# Editing a nanobody against a cupin type-2 domain-containing protein

The target was a cupin type-2 domain-containing protein, possibly a single domain of it.

Target sequence: MAERDKPAKRPADDFVVTHADEAGFDGGLREFFDYRDLGMAGVSGGKVQAHVIRAKDGHKATGGWHYHILDFQMVYVLKGWVRFEYDGVGEVVLKPGSCVYQPPGIRHREIEHSADLELIEIVSPAEFETVAIEAP

Starting nanobody: QVQLVESGGGLVQSGDSLRLSCTASGRLSSLNLLGWYRQAPGKRRELVADILTSGSINYADSVKGRFTISRDNTKDTVYLQMNSLKPEDTAVYYCNAFPFETGEDYWGKGTQVTVSS

Modelled complex:
Amino acid sequence: MAERDKPAKRPADDFVVTHADEAGFDGGLREFFDYRDLGMAGVSGGKVQAHVIRAKDGHKATGGWHYHILDFQMVYVLKGWVRFEYDGVGEVVLKPGSCVYQPPGIRHREIEHSADLELIEIVSPAEFETVAIEAP
Amino acid sequence: QVQLVESGGGLVQSGDSLRLSCTASGRLSSLNLLGWYRQAPGKRRELVADILTSGSINYADSVKGRFTISRDNTKDTVYLQMNSLKPEDTAVYYCNAFPFETGEDYWGKGTQVTVSS
């Protein structure tokens, strides 16, 4: 007992709640977006990351084609809209309540978004590479 | 405010064709994203087809090759040509517009399509 006892880790030790907070937004991958970390990367040991992402005032998407090296990615729109283009699919507009699954390696770009765009992004793993490409 | 009025629904037999029309109260060209949705009894409303002002079109897999969306900006009308109809196409069909200016969905009241075997 005593010689092997560090306390077993309990499920509650990995419990997290985050609340909406203006101070929780920070710069991230894209210059024209702010990111609010939802606490998933830490508690999942890097398996999952989730952010709320919102448009910055006066910014537009670059429109550059790219893909991600990851296992899972989804986006769910909370406010506003975003217009994407996907290789092999065409143009897609995501509206409030829209959800997209972006398969690993799908080539895509953002064409434009509303000034009030706000969405949730969930990815696995929490850290991943983005590869810029020429238009397909 | 955008008003959308569907027409062209009805009762048809399997294998038949129908053309739905949706007339907008304003200029169609300003409505950025136009589409047709359908809702069968006991099911959720689903996208059938949409068309952007750029001309980009998306179809649900279940209708590809059978249905065609198009628009005529001179008549402020969007169409859904439905060929090779099947009983599973039975639903209320709704016209939808999503103008980027408002960022809001506008819906018609729907038109019933019933495909008998």
């Amino acid at each position: 007992m005593a010689e092997r006892d560090k306390p077993a880790k309990r499920p509650a030790d990995d419990f997290v709640v985050t609340h909406a907070d203006e101070a929780g937004f920070d710069g991230g991958l894209r210059e024209f977006f702010d990111y609010r970390d939802l606490g998933m990367a830490g508690v999942s040991g890097g398996k999952v990351q989730a952010h709320v992402i919102r448009a910055k005032d006066g910014h537009k998407a670059t429109g550059g084609w790219h893909y991600h090296i990851l296992d899972f990615q989804m986006v769910y729109v909370l406010k506003g809209w975003v217009r994407f283009e996907y290789d092999g699919v065409g143009e897609v507009v995501l509206k409030p309540g829209s959800c997209v699954y972006q398969p690993p390696g799908i080539r895509h770009r953002e064409i434009e978004h509303s000034a009030d765009l706000e969405l949730i992004e969930i990815v696995s793993p929490a850290e991943f590479e983005t590869v810029a490409i020429e238009a397909p | 405010q955008v008003q959308l009025v569907e027409s062209g629904g009805g009762l048809v037999q399997s294998g038949d064709s129908l053309r739905l029309s949706c007339t907008a109260s304003g200029r169609l060209s300003s409505l950025n994203l136009l589409g047709w949705y359908r809702q069968a009894p006991g099911k959720r409303r689903e996208l059938v087809a949409d068309i952007l002002t750029s001309g980009s079109i998306n179809y649900a897999d279940s209708v590809k090759g059978r249905f065609t969306i198009s628009r005529d900006n001179t008549k402020d009308t969007v169409y859904l040509q439905m060929n090779s109809l099947k009983p599973e196409d039975t639903a209320v069909y709704y016209c939808n517009a999503f103008p980027f200016e408002t960022g809001e969905d506008y819906w018609g009241k729907g038109t019933q399509v019933t495909v008998s075997s």

The site on the target comprised the strand residues Arg83, Gly90, Glu91, Val92, Val93 and Glu112, and the loop residues Trp81, Lys95 and Pro96. Numbering is sequential along each chain, not by an antibody scheme. Every structure, gain and loss described here was computed rather than measured.

In the starting nanobody, Leu33 of CDR1 rested on the target's Val93. In CDR2, Leu52 covered target Glu91 and Val93, while Ser54, Ser56 and Asn58 hydrogen-bonded to Glu91. In CDR3, Phe98 and Phe100 lay against target Trp81, and Asp105 formed a salt bridge with target Lys95. Each variant was compared with the reference, the best design up to that point. Edited positions are always the nanobody's.

## Ser30Asn, Thr53Asp and Asp105Glu

With asparagine in place of Ser30, aspartate in place of Thr53 and glutamate in place of Asp105, the variant outperformed the starting design in silico. Position 30 made no lasting contact either way. Thr53 had made none either, but Asp53 formed a salt bridge with the target's Arg83, and Glu105 kept the bridge to target Lys95.

Nanobody Leu33 also reached Lys95 and Phe98 reached target Pro96, while Phe100 lost its backbone hydrogen bond to Trp81. The new charge pair was a plausible source of the gain, though no edit was isolated. All three were carried forward as the reference.

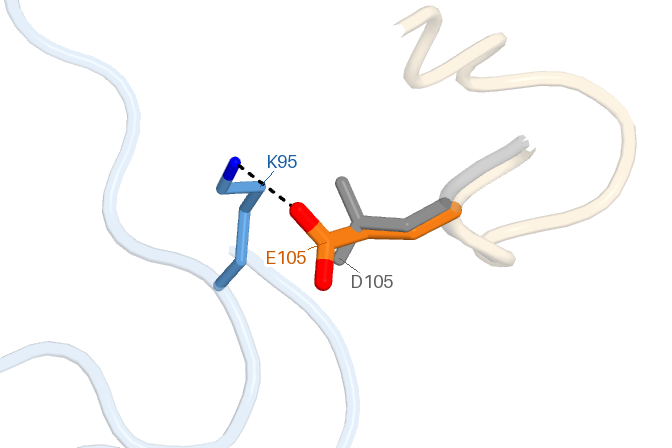
Asp105Glu beside target Lys95, with the old side chain gray, the new one orange and target residues blue. Each close-up shows one of several predicted models, with close polar atoms joined by dashes; the text follows the consensus of the predictions, so the two can differ.

## Ser54Thr

Threonine in place of Ser54 scored below the reference. This CDR2 serine had hydrogen-bonded to the target's Glu91, whereas threonine only grazed Glu91 and Arg83, and neighbouring Asp53 lost its salt bridge. The extra methyl group may have displaced this stretch of loop.

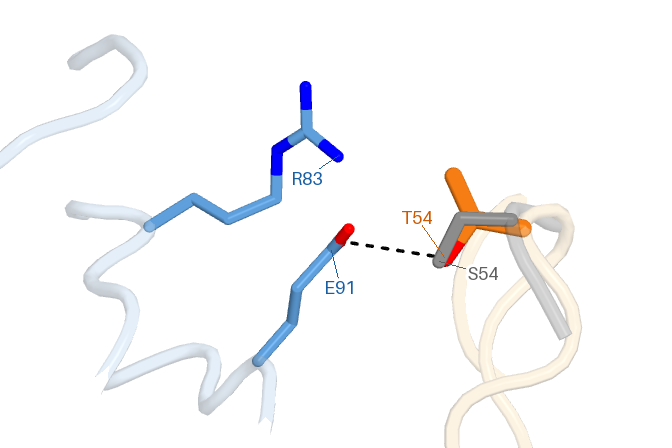
Ser54Thr with target Arg83 and Glu91.

## Phe98Tyr

Tyrosine in place of Phe98 made binding far less likely, by the model. The CDR3 phenylalanine had nestled among the target's Trp81, Val93, Lys95 and Pro96, but the variant could not be placed reliably. Tyrosine adds only a hydroxyl, which suggested that this largely nonpolar patch lacked room or a polar partner for it.

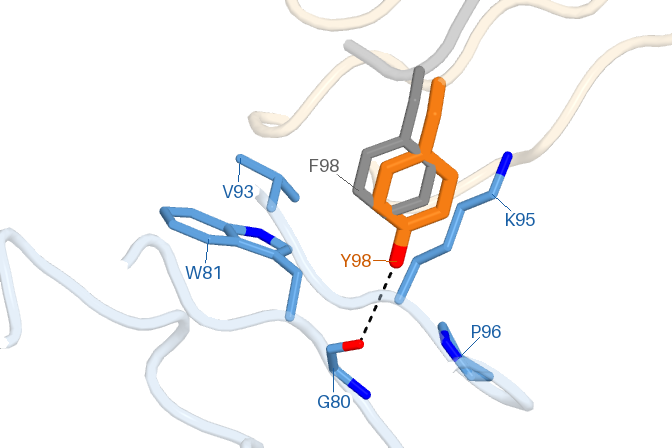
Phe98Tyr with target Gly80, Trp81, Val93, Lys95 and Pro96.

## Asp53Arg, Ser54Asn and Phe98Tyr

A variant with arginine in place of Asp53, asparagine in place of Ser54 and tyrosine in place of Phe98 underperformed badly in silico. No dependable complex emerged. Arginine would bring a like charge toward the target's Arg83, and asparagine might not reproduce serine's bond to Glu91. However, Tyr98 had caused a large drop alone, so the CDR2 edits could not be judged.

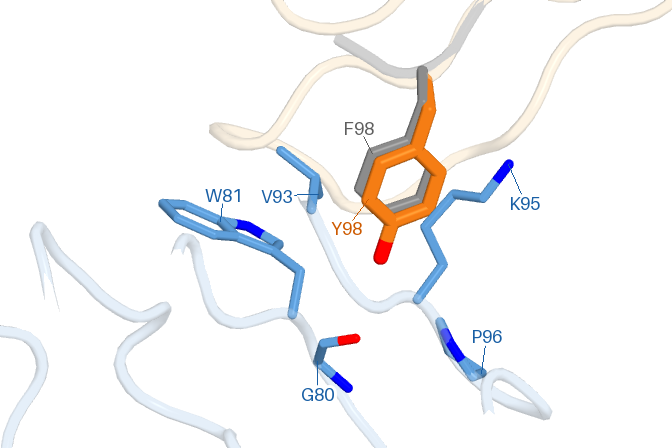
Phe98Tyr, overlaid on the earlier design's pose, with target Gly80, Trp81, Val93, Lys95 and Pro96.

## Leu52Phe, Asn58Ser and Phe98Tyr

Phenylalanine in place of Leu52, serine in place of Asn58 and tyrosine in place of Phe98 together scored far below the reference. Leu52 had lain across the target's Glu91 and Val93, and Asn58 had bonded to the Glu91 backbone. The variant's placement was uncertain, and Tyr98 again masked whatever the other edits did.

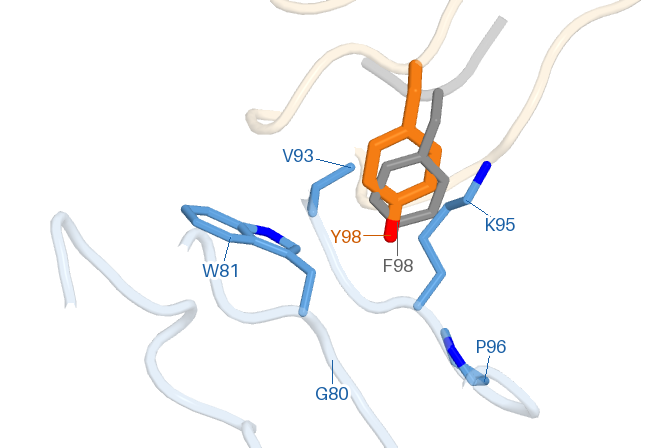
Phe98Tyr with target Gly80, Trp81, Val93, Lys95 and Pro96.

## Leu33Pro, Asn58Gln and Gly103Val

Given proline in place of Leu33, glutamine in place of Asn58 and valine in place of Gly103, the nanobody was much less likely to bind, by the model. Leu33 had touched the target's Lys95, Asn58 had bonded to Glu91, and Gly103 had brushed Trp81. The variant had no credible docked position. Introducing proline or removing glycine restricts the backbone, so CDR1 or CDR3 may have changed shape.

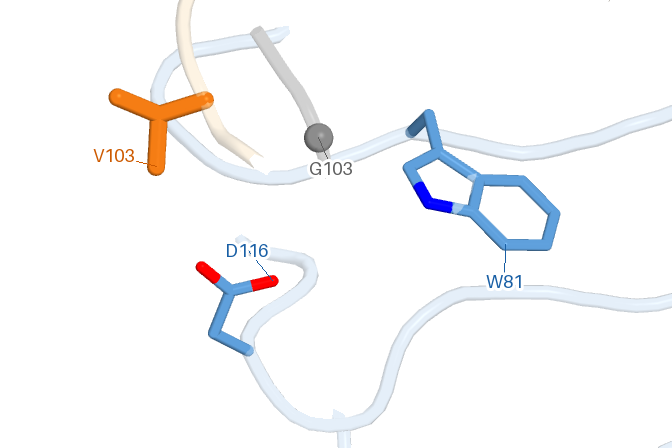
Gly103Val, overlaid on the earlier design's pose, with target Trp81 and Asp116.

## Leu52Val, Phe98Leu and Phe100Asn

Valine in place of Leu52, leucine in place of Phe98 and asparagine in place of Phe100 scored far below the reference. All three original side chains had touched the target's Val93, and both rings had met Trp81. The model could not settle on a complex, plausibly because so much nonpolar surface was removed at once.

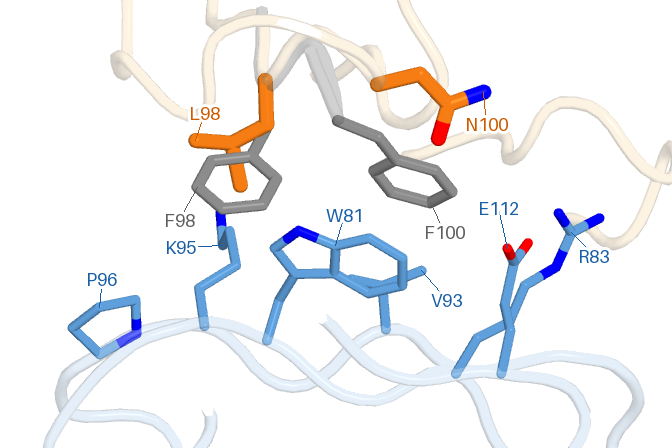
Phe98Leu and Phe100Asn, overlaid on the earlier design's pose, with target Trp81, Arg83, Val93, Lys95, Pro96 and Glu112.

## Ser54Lys, Phe98Ile and Glu105Gln

The variant carrying lysine in place of Ser54, isoleucine in place of Phe98 and glutamine in place of Glu105 underperformed by a wide margin in silico. Its binding mode was unresolved. It gave up the hydroxyl that bonded to the target's Glu91, the ring beside Trp81 and the charge paired with Lys95, and any of these could have mattered.

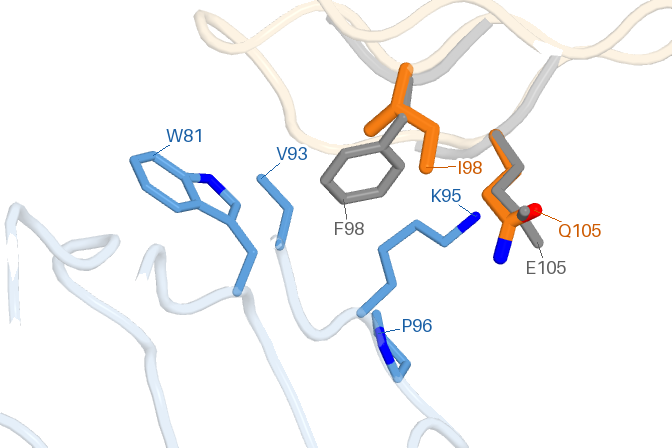
Phe98Ile and Glu105Gln, overlaid on the earlier design's pose, with target Trp81, Val93, Lys95 and Pro96.

## Phe100Leu

Leucine in place of Phe100 outperformed the reference in silico. The ring had spread across the target's Trp81, Arg83, Val93 and Glu112. Leucine kept to Trp81 and Val93, and the backbone hydrogen bond to Trp81 returned. A compact nonpolar side chain may have seated CDR3 more comfortably.

Elsewhere in the nanobody, Ser54 traded its hydrogen bond to Glu91 for simple contact, and Leu33 left Lys95. Leu100 joined the earlier edits in the new reference.

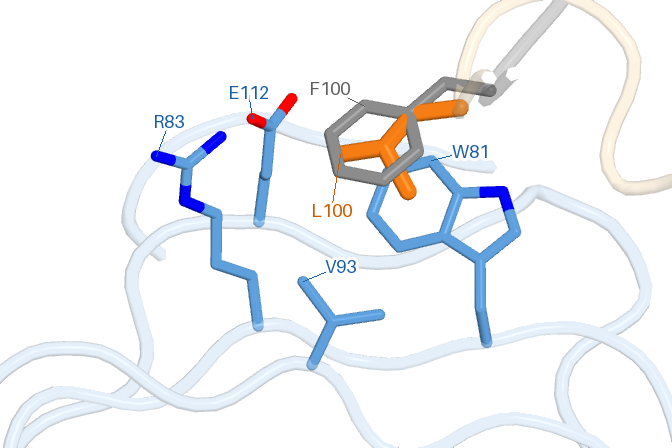
Phe100Leu with target Trp81, Arg83, Val93 and Glu112.

## Asn32Ile, Leu100Glu and Glu105Asp

With isoleucine in place of Asn32, glutamate in place of Leu100 and aspartate in place of Glu105, the design scored below the reference. Glu100 touched the target's Trp81 but lost Val93 and the backbone hydrogen bond. Asn32 had only skimmed Arg83, whereas Ile32 settled against Trp81 and Val93, perhaps partly compensating.

Asp105 still paired with target Lys95, although framework Tyr37 lost its hydrogen bond to that lysine. A charge beside the nonpolar patch was a plausible cost, but the edits were not separated.

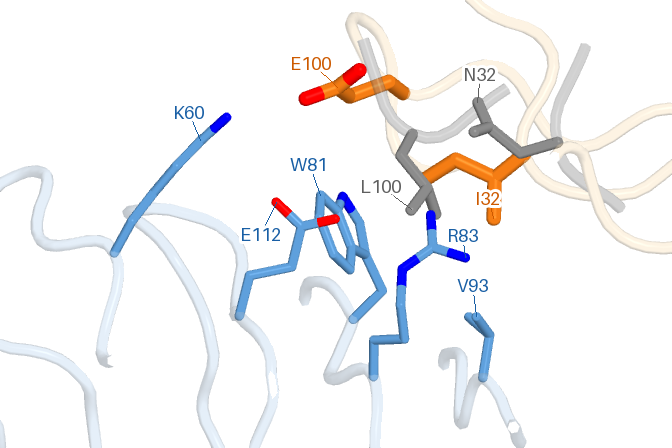
Leu100Glu and Asn32Ile with target Lys60, Trp81, Arg83, Val93 and Glu112.

## Leu34Val, Asp53Thr and Leu100Phe

Valine in place of Leu34, threonine in place of Asp53 and phenylalanine in place of Leu100 left the nanobody far less likely to bind, by the model. Position 34 stayed off the target. Thr53 forfeited the salt bridge to target Arg83, and Phe98 and Glu105 lost close contact with Val93 and Lys95, respectively.

Phe100 retained leucine's contacts, backbone bond included, so that bond alone did not explain leucine's advantage. Two earlier edits had been undone together, and neither could take sole blame.

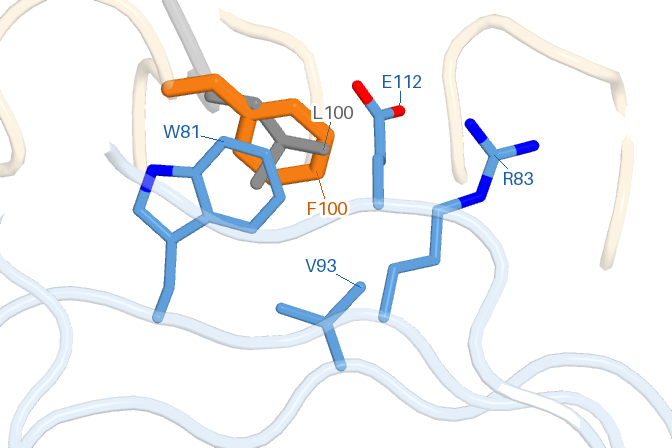
Leu100Phe with target Trp81, Arg83, Val93 and Glu112.

## Leu100Arg

Arginine in place of Leu100 underperformed sharply in silico. Leucine had fitted against the target's Trp81 and Val93, while the variant yielded no trustworthy complex. A long, charged side chain probably suited that surface poorly, especially near target Arg83.

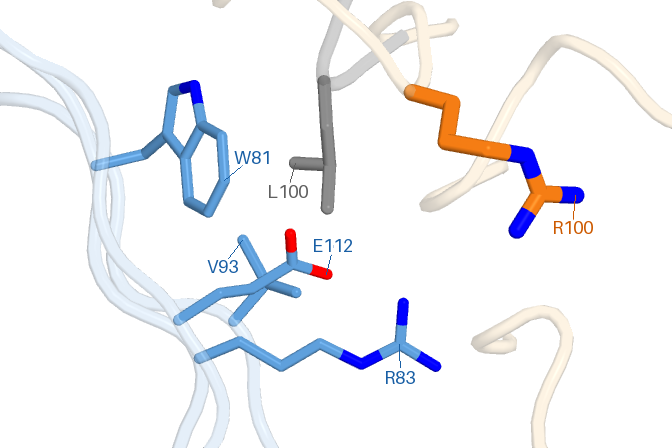
Leu100Arg, overlaid on the earlier design's pose, with target Trp81, Arg83, Val93 and Glu112.

## Leu100Asp

Aspartate in place of Leu100 also scored far below the reference. Its position on the target was likewise uncertain. Since either charge fared poorly, the likelier problem was replacing nonpolar contact at target Trp81 and Val93 with a group that prefers water.

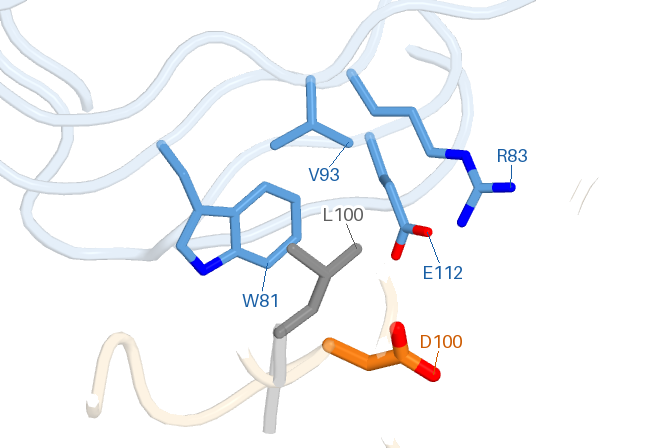
Leu100Asp, overlaid on the earlier design's pose, with target Trp81, Arg83, Val93 and Glu112.

## Leu100Tyr

By the model, tyrosine in place of Leu100 was much less likely to bind. It still lay against the target's Trp81 and Val93 but lacked the backbone hydrogen bond. Nanobody Leu33 regained Lys95, and Ser54 regained its bond to Glu91. Extra bulk and polarity may have hurt, though the contacts did not explain so large a drop.

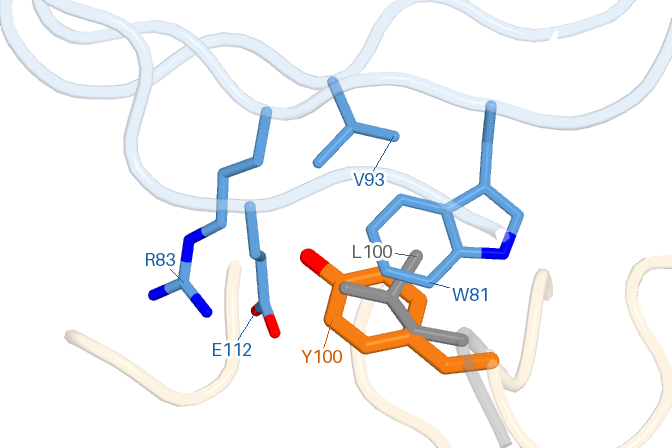
Leu100Tyr with target Trp81, Arg83, Val93 and Glu112.

## Leu52Phe, Ser54Arg and Leu100Lys

Phenylalanine in place of Leu52, arginine in place of Ser54 and lysine in place of Leu100 underperformed heavily in silico. Leu52 had contacted the target's Arg83, Glu91 and Val93, and Ser54 had rested on Glu91. No convincing arrangement was found. Larger residues could have crowded CDR2, but the charge at position 100 might have sufficed.

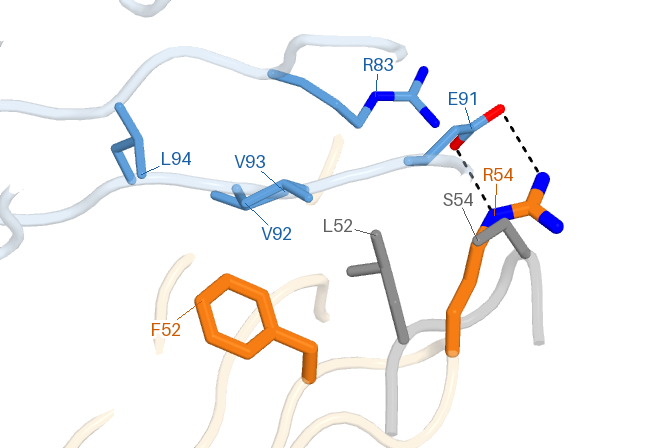
Leu52Phe and Ser54Arg with target Arg83, Glu91, Val92, Val93 and Leu94.

## Phe98Leu

Leucine in place of Phe98 scored far below the reference. The ring had spanned the target's Trp81, Val93, Lys95 and Pro96, and without it the complex was poorly defined. Together with the tyrosine result, this suggested that the position needed a flat, wholly nonpolar ring.

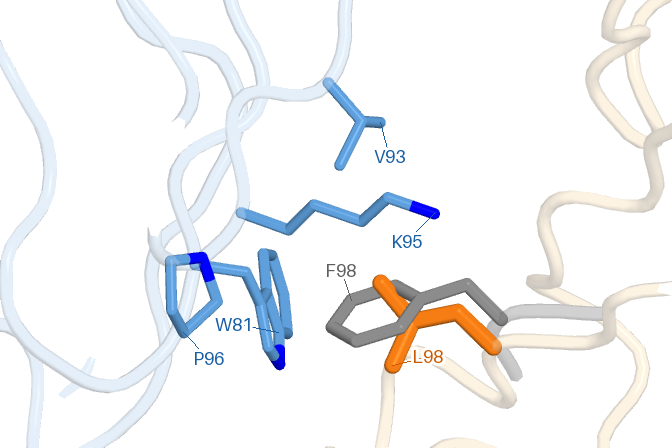
Phe98Leu with target Trp81, Val93, Lys95 and Pro96.

## The resulting design

The best design carried Asn30, Asp53, Leu100 and Glu105. It scored far above the start, and its predicted interface was moderately confident.

Final nanobody: QVQLVESGGGLVQSGDSLRLSCTASGRLSNLNLLGWYRQAPGKRRELVADILDSGSINYADSVKGRFTISRDNTKDTVYLQMNSLKPEDTAVYYCNAFPLETGEEYWGKGTQVTVSS

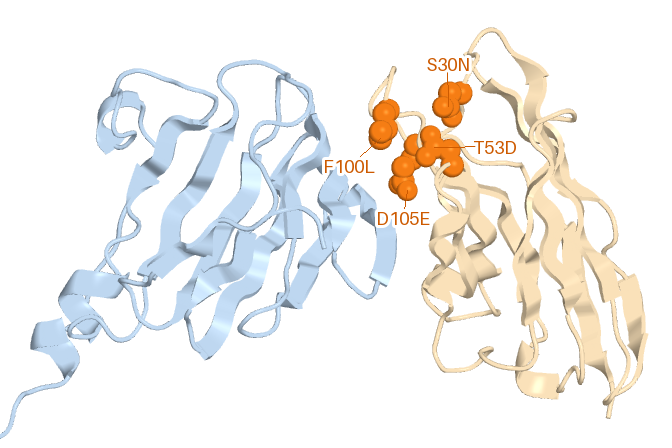
The whole final complex, with the target pale blue, the nanobody pale orange and side chains differing from the start as orange spheres.

## What this target wants

The predictions favored a nonpolar core over the target's Trp81 and Val93, with phenylalanine at nanobody position 98 and leucine at 100. Around it, they favored acidic partners for the target's basic residues: Asp53 for Arg83, and an acid at 105 for Lys95, which framework Tyr37 also hydrogen-bonded. Along target Glu91, the best design kept Leu52, a small Ser54 and a Ser56 bonded to the target backbone, although only position 54 was tested alone.

The predictions argued against tyrosine or leucine at 98, charged or aromatic residues at 100, and threonine at 54. Similar side chains were not interchangeable: leucine outperformed phenylalanine in silico at position 100, yet scored far below it at 98.